Interviewer: The starting design is a 93-residue minibinder against Dnd system-associated protein 4 from Cyanobacterium, possibly just one domain of that protein.

The target sequence is: MVSRIRIDQNKALFVQSLIGNKDNPEGVFETYADIVAFAAAVGKKYDCRLPLEHISQEPSPISLDVFISRGYDLLMDILAITTMEDVQCLAGEGQKKDEQRIIIFEEYANGGLSYLQEQLVGAIDYQERILLLLNQERYNNNPVHEFDLSRFL

The binder starts as: NKKKKKTEEIKKELKKLIDFAEEKKEIIENRIKFLGNPKFLIFAIFILLRPYLVKFTKKVLSKKEKEEDYEILIKIMEKLLEKIEEEDIEEKQ

This is the structural model for those sequences.
Amino acid sequence: MVSRIRIDQNKALFVQSLIGNKDNPEGVFETYADIVAFAAAVGKKYDCRLPLEHISQEPSPISLDVFISRGYDLLMDILAITTMEDVQCLAGEGQKKDEQRIIIFEEYANGGLSYLQEQLVGAIDYQERILLLLNQERYNNNPVHEFDLSRFL
Amino acid sequence: NKKKKKTEEIKKELKKLIDFAEEKKEIIENRIKFLGNPKFLIFAIFILLRPYLVKFTKKVLSKKEKEEDYEILIKIMEKLLEKIEEEDIEEKQ
């Protein structure tokens, strides 16, 4: 079975609008894989996990190797262990491990895309609105110590 | 105790990661306009996932897990640190 990361069809136009190029200079991301990876992290942060309903043909399913080559396999591992709360989910056979990581990754990406789509409604500058999301993460209950975790260690 | 030493190694690596991320917060803030650059997207993803990674690390440290479990977590932490340091080197060049 060829491992691929799929995108829900109802997110296809939104995902396309996020790609930066000469024809869409307001786009934020270089590739679809970057969008999917970022959306998965957003989905985890805001606890938005959604099963896929219909598979997009544009963007088409993206080979797992593309994500691995860009270093997103580390993200998939983090999502898997924090979701299953068990490091042993990474100790399985390669194909079984990949299946679990892919399902978690796809569903968090789908949920994260729904969240991002909602947050960007009416936005003139997508990058600025996404930057506000990152600032919100820094200003949790103890913003002064957000990057200093010694109080927890 | 070999297990206790592994736990201290994990804490040490996590502290290194935390300290490194603190040093890079100005870079992250100044590089926000570069979210389309894969080199800096990793930092944005790390910021979003940091609370969950810390929470999971504390859970692993509070349980008496197998040595294999600690090794898996150490590998994850080492890969993250290498990725962050790799971005530093390329930025200077």

How does it sit on the target?

Designer: The structures and every effect on binding here are computed, based on how a prediction judges the interface, and none is measured. The binder's second helix makes most of the contact. Its L41, I45, L48 and L49 lie on a largely hydrophobic target surface that includes F38, A41, Y72 and L75. Farther along, binder Y52 meets target K44, K45 and T82, and binder F56 rests against target I81 and E85 through V87.

The third helix runs past target L74, I81, V87 and L90. On the other flank, the first helix and the following loop reach target V28, L131, L134, R138 and L149.

Interviewer: What does R31E, in that binder loop, do?

Designer: It ranks about level with the starting design, which remains the incumbent, the best design so far. Neither arginine nor glutamate keeps a steady contact with the target, although binder K25 now touches target R138. With no partner at position 31, reversing the charge seems to matter little.

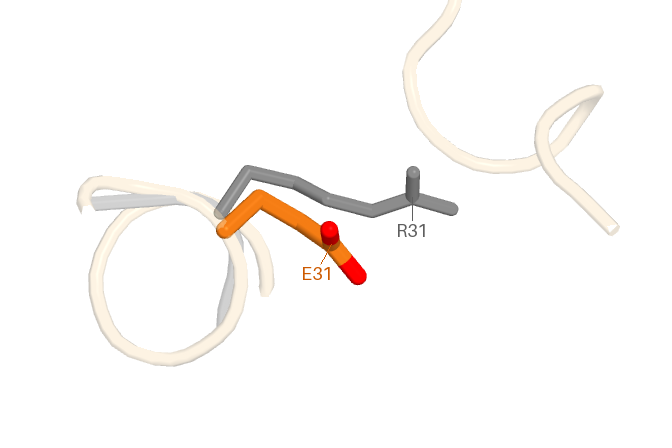
R31E is shown with no target residue near enough to draw; close-ups use gray for the old side chain, orange for the new and blue for the target. The close-ups each come from a single predicted structure, whose polar contacts are dashed; the description keeps to bonds found in a majority of the models.

Interviewer: How about I18R in the first helix, together with L80I in the third?

Designer: That pair is expected to hurt, so it is dropped. In the incumbent, binder I18 lies against target L149 and binder L80 against target L74. The variant cannot be placed reliably, so its contacts are unknown. Arginine brings charge to a hydrophobic contact, and isoleucine branches closer to the backbone than leucine. Either could be responsible.

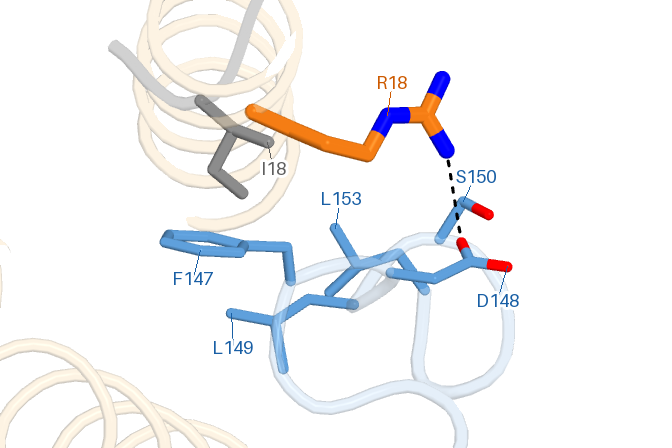
I18R is shown with target F147, D148, L149, S150 and L153.

Interviewer: And D69E, in the binder's third helix?

Designer: Predicted binding is essentially unchanged, and the incumbent stays. The aspartate touches target V87 and hydrogen-bonds to target Q88. The longer glutamate keeps the V87 contact, but loses the hydrogen bond and brings its negative charge near target D86. Elsewhere, binder K25, L49 and L80 pick up target R138, L79 and I78, respectively. Those gains may offset the local cost, or that hydrogen bond may be worth little.

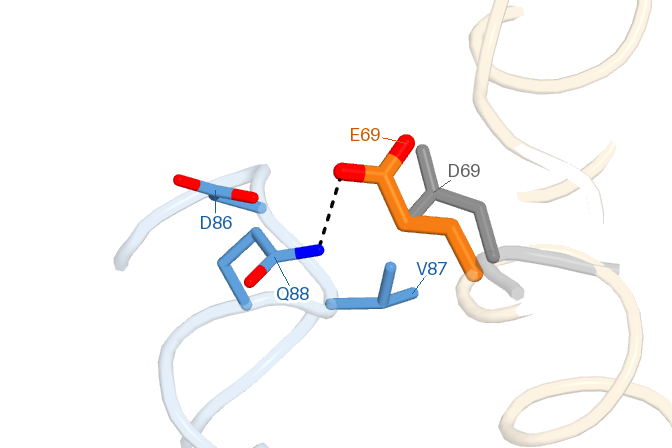
D69E is shown with target D86, V87 and Q88.

Interviewer: What if the binder takes D69T along with E22K, in its first helix?

Designer: The variant ranks far worse and is discarded. Binder E22 only grazes target F147, while D69 has its contacts with target V87 and Q88. No dependable arrangement emerges after the changes. Threonine is less comfortable in a helix than many residues, and E22K reverses a charge, but neither is tested alone, so the cause stays open.

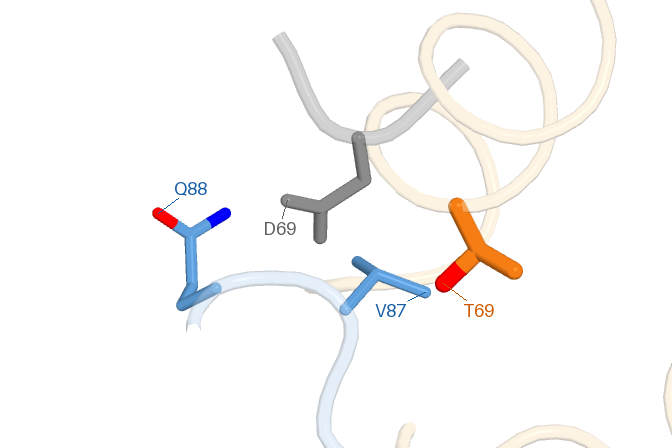
D69T is shown with target V87 and Q88.

Interviewer: How does F56H fare, in the binder's second helix?

Designer: It is a far poorer predicted binder, and F56 stays. The phenyl ring lies against target I81, E85, D86 and V87, whereas the histidine variant has no convincing placement. Histidine is aromatic too, but smaller and more polar. I infer that this site needs a broad nonpolar surface beside the target's isoleucine and valine.

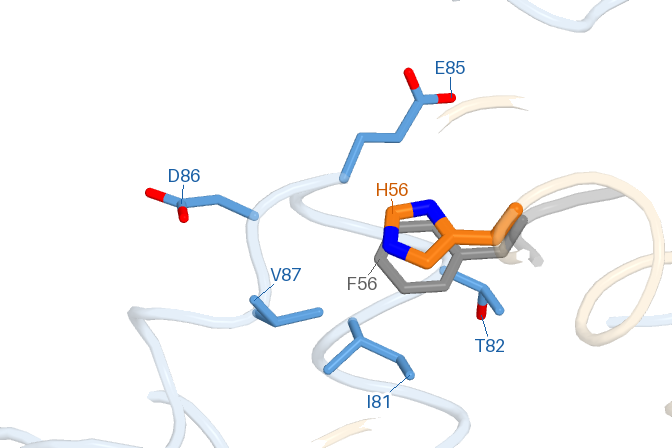
F56H is shown with target I81, T82, E85, D86 and V87.

Interviewer: What about I42V, earlier in the same helix?

Designer: There is no appreciable shift in rank, so it is not adopted. Both isoleucine and valine touch target Y72. Valine keeps the branched, hydrophobic character with one carbon fewer, and that appears sufficient for this contact.

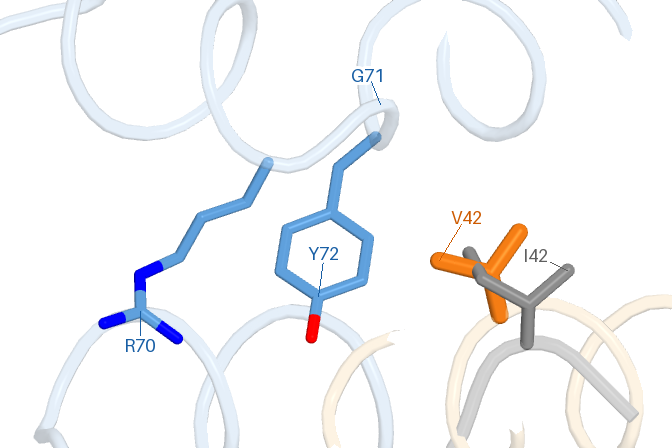
I42V is shown with target R70, G71 and Y72.

Interviewer: Suppose the binder gets A44R and I45N together.

Designer: They are expected to hurt a great deal, and neither is kept. Binder A44 fits against target L134, and binder I45 nestles among target A37, F38, A41, Y72 and L75. The prediction cannot settle on a complex for the variant. Arginine may crowd a spot that fits alanine, and asparagine would bury a polar amide among nonpolar groups. Both are plausible causes, and the pair does not separate them.

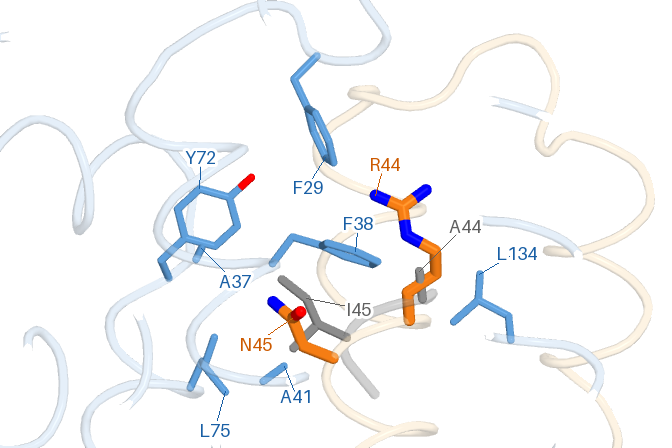
I45N and A44R are shown with target F29, A37, F38, A41, Y72, L75 and L134.

Interviewer: Returning to binder position 56, what happens with F56G?

Designer: It ranks far below the incumbent and is set aside. Glycine removes the ring that covers target I81 and V87, and the complex becomes uncertain. It may also loosen the helix. Since histidine fares badly too, the missing hydrophobic bulk is the simpler shared explanation.

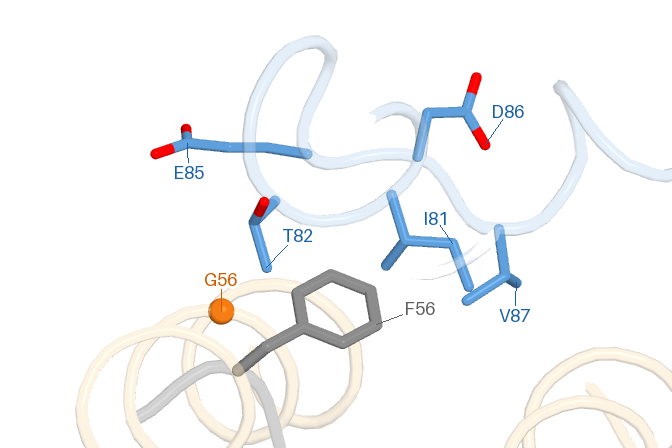
F56G is shown with target I81, T82, E85, D86 and V87.

Interviewer: And L14Q, in the binder's first helix?

Designer: That makes a poorer predicted binder, so the leucine stays. L14 has no persistent target contact, yet the glutamine variant lacks a reliable placement. The contacts do not explain this. Perhaps the leucine supports the binder's own fold.

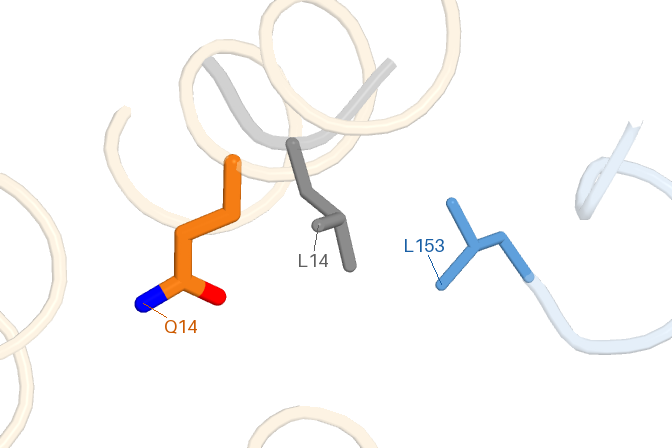
L14Q is shown near target L153, with the variant laid onto the earlier design's pose.

Interviewer: What does I76F do in the binder's third helix?

Designer: It ranks far better and becomes the incumbent. Isoleucine reaches target I81 and L90. Phenylalanine keeps both and extends to target L74, D77 and I78, which suggests that the ring fills a mostly hydrophobic space the smaller side chain leaves open.

The neighbourhood adjusts as well. Binder I42 gains target G71 and L75, and binder F46 gains target I78. Binder L80 leaves target L74, and binder Y52 loses its hydrogen bond to the backbone of target K44. The wider packing appears to outweigh those losses.

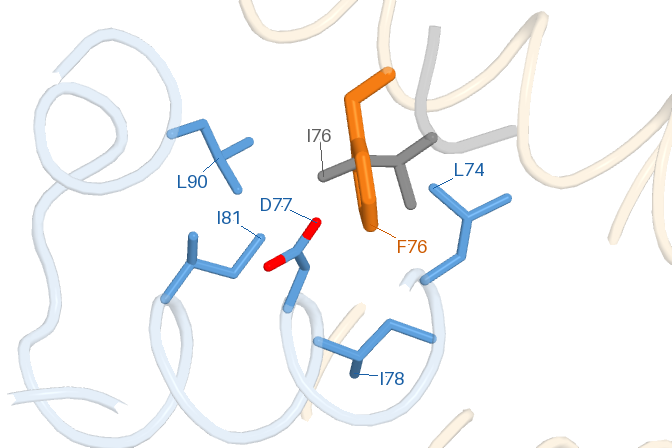
I76F is shown with target L74, D77, I78, I81 and L90.

Interviewer: With F76 in place, how does L49Q do in the binder's second helix?

Designer: It is expected to hurt, and is not carried forward. Leucine here contacts target A41, K44 and I78. Glutamine retains those, adds target L75 and hydrogen-bonds to the backbone of target A41. Meanwhile, the gains at binder I42 and F46 disappear, and the earlier contacts of binder Y52 and L80 return. A new hydrogen bond need not be an improvement: it probably fails to repay the cost of taking an amide out of water and into hydrophobic surroundings.

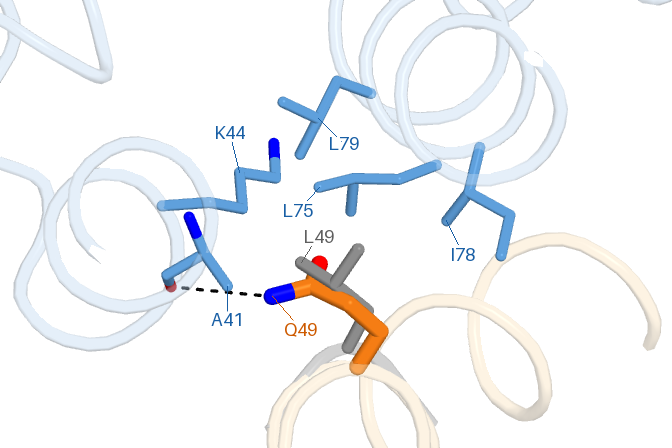
L49Q is shown with target A41, K44, L75, I78 and L79.

Interviewer: What about F56N on this incumbent?

Designer: The variant ranks much worse, so F56 is retained. The ring's contacts with target I81 and E85 through V87 give way to a complex that cannot be modelled with confidence. Asparagine, histidine and glycine all lack a large nonpolar face, and even with F76 present, the interface seems to depend on having one here.

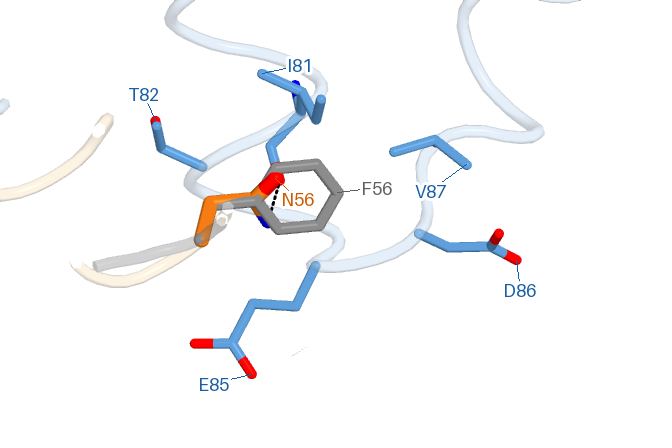
F56N is shown with target I81, T82, E85, D86 and V87.

Interviewer: How do I28F in the binder's first helix and F40L in its second fare together?

Designer: They give a better predicted binder, and both enter the incumbent. Binder I28 only brushes target L131, while F28 settles against target L134. Position 40 has no lasting target contact with either side chain. In the loop, binder K33 now lies against target Q127, and binder F34 joins in at target L134. More hydrophobic cover around that leucine is a reasonable explanation, but F40L could act through the binder's own packing, so the credit belongs to the pair.

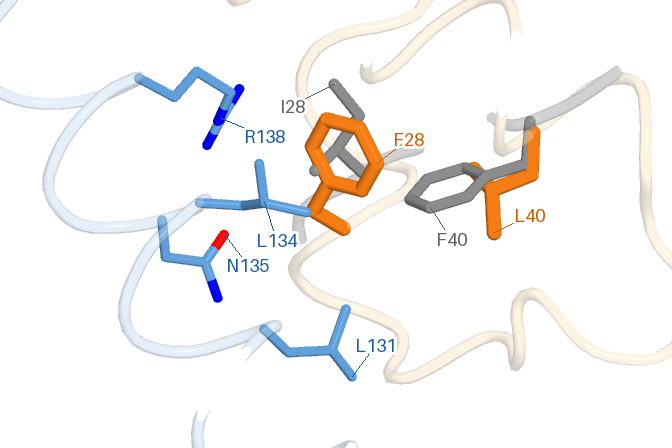
I28F and F40L are shown with target L131, L134, N135 and R138.

Interviewer: And P38W, near the start of the binder's second helix?

Designer: It comes out about even in rank, and the proline stays. In the incumbent, P38 scarcely reaches target R70, while tryptophan makes a fuller contact with it. Binder L49 also gains target L79, but binder I42 loses target L75 and binder F76 loses target L74. The large ring seems to trade one contact for others, with no net benefit.

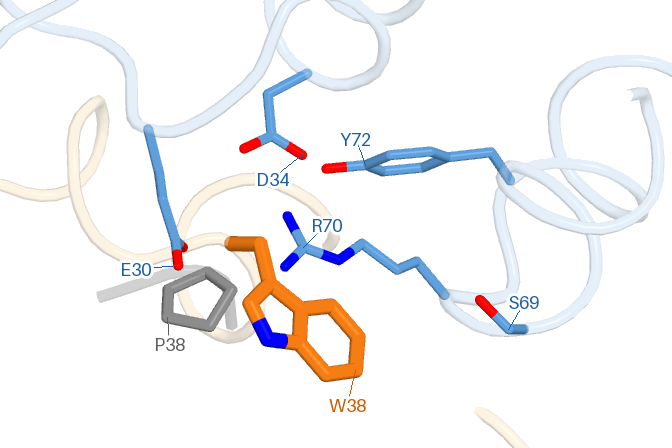
P38W is shown with target E30, D34, S69, R70 and Y72.

Interviewer: What does I47Y do, in the middle of that helix?

Designer: It is expected to help, and this variant takes over as the incumbent. Isoleucine has no consistent target partner, whereas tyrosine reaches target E137 and R138. Its ring can lie along the carbon portions of those charged side chains while its hydroxyl tolerates a polar setting, which may explain the gain. Binder F28 also acquires a hydrogen bond with target N135 involving the backbone, though binder L53 loses touch with target I78.

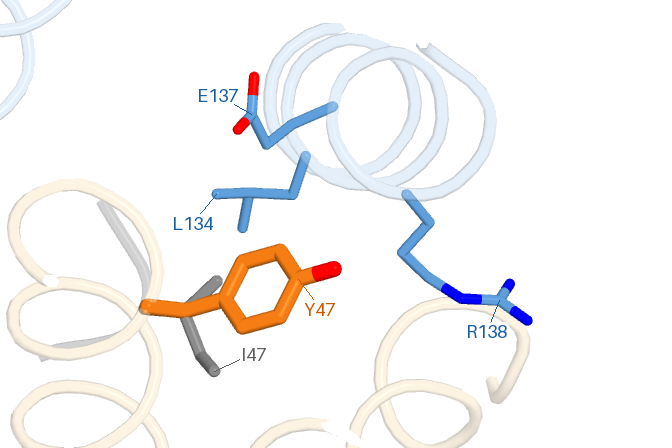
I47Y is shown with target L134, E137 and R138.

Interviewer: How about D69N in the binder?

Designer: The ranking hardly moves, so D69 remains. Asparagine preserves both the contact with target V87 and the hydrogen bond to target Q88. Elsewhere, binder F46 gains target I78 and binder F76 loses target I81. The negative charge appears dispensable at position 69.

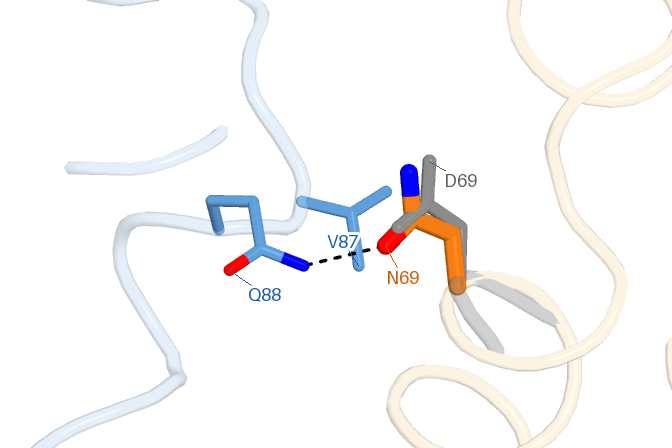
D69N is shown with target V87 and Q88.

Interviewer: And L35K, in the binder's loop?

Designer: It is predicted to bind about as well, and the incumbent stands. By now L35 lies against target G20, F29 and E30, with a backbone-to-backbone hydrogen bond to target V28. Lysine keeps all of this. The bond does not involve the side chain, and lysine's carbon stem can presumably substitute for leucine's surface.

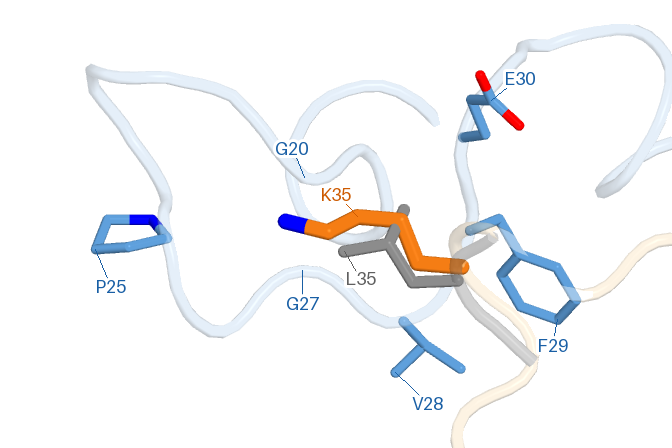
L35K is shown with target G20, P25, G27, V28, F29 and E30.

Interviewer: Which design comes out best overall?

Designer: The one carrying I76F, I28F, F40L and I47Y. It ranks far better than the start, and its interface is predicted with confidence.

Its sequence is: NKKKKKTEEIKKELKKLIDFAEEKKEIFENRIKFLGNPKLLIFAIFYLLRPYLVKFTKKVLSKKEKEEDYEILIKFMEKLLEKIEEEDIEEKQ

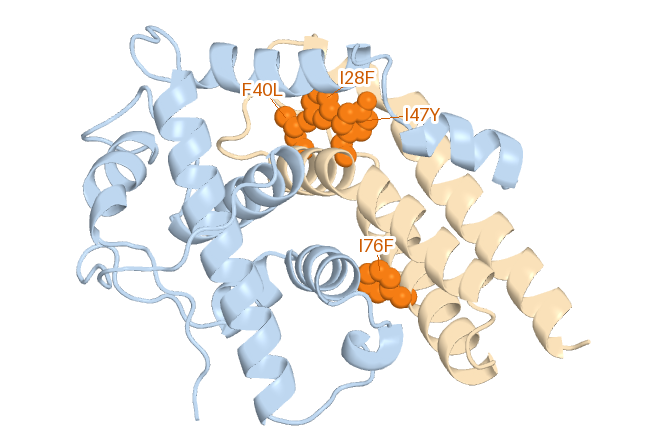
The whole final complex shows the target in pale blue and the binder in pale orange, with side chains that differ from the start as orange spheres.

Interviewer: So what does this target want from a binder?

Designer: The predictions favor a hydrophobic second-helix face, with binder L41, I45, L48 and L49 covering the target around F38, A41, Y72 and L75. They favor phenylalanine at binder position 56, against target I81 and V87, and at 76, between target L74 and L90. On the other flank, they favor binder Y47 beside target E137 and R138, and F28 against target L134, though F28 is only tested with L40.

In the modelled complex, salt bridges border this packing: binder E29 with target R138, binder R50 with target E137, binder K58 with target D148, and binder K59 with target E85. Their individual worth is untested. Binder positions 31, 35, 38, 42 and 69 tolerate the single changes tried, without a predicted gain.

The predictions argue against small or polar side chains at binder position 56, and against glutamine at 49 or 14, even though L14 has no steady target contact. On paired evidence only, they also disfavor putting a bulky charge and a polar amide at binder positions 44 and 45, in the heart of the hydrophobic face.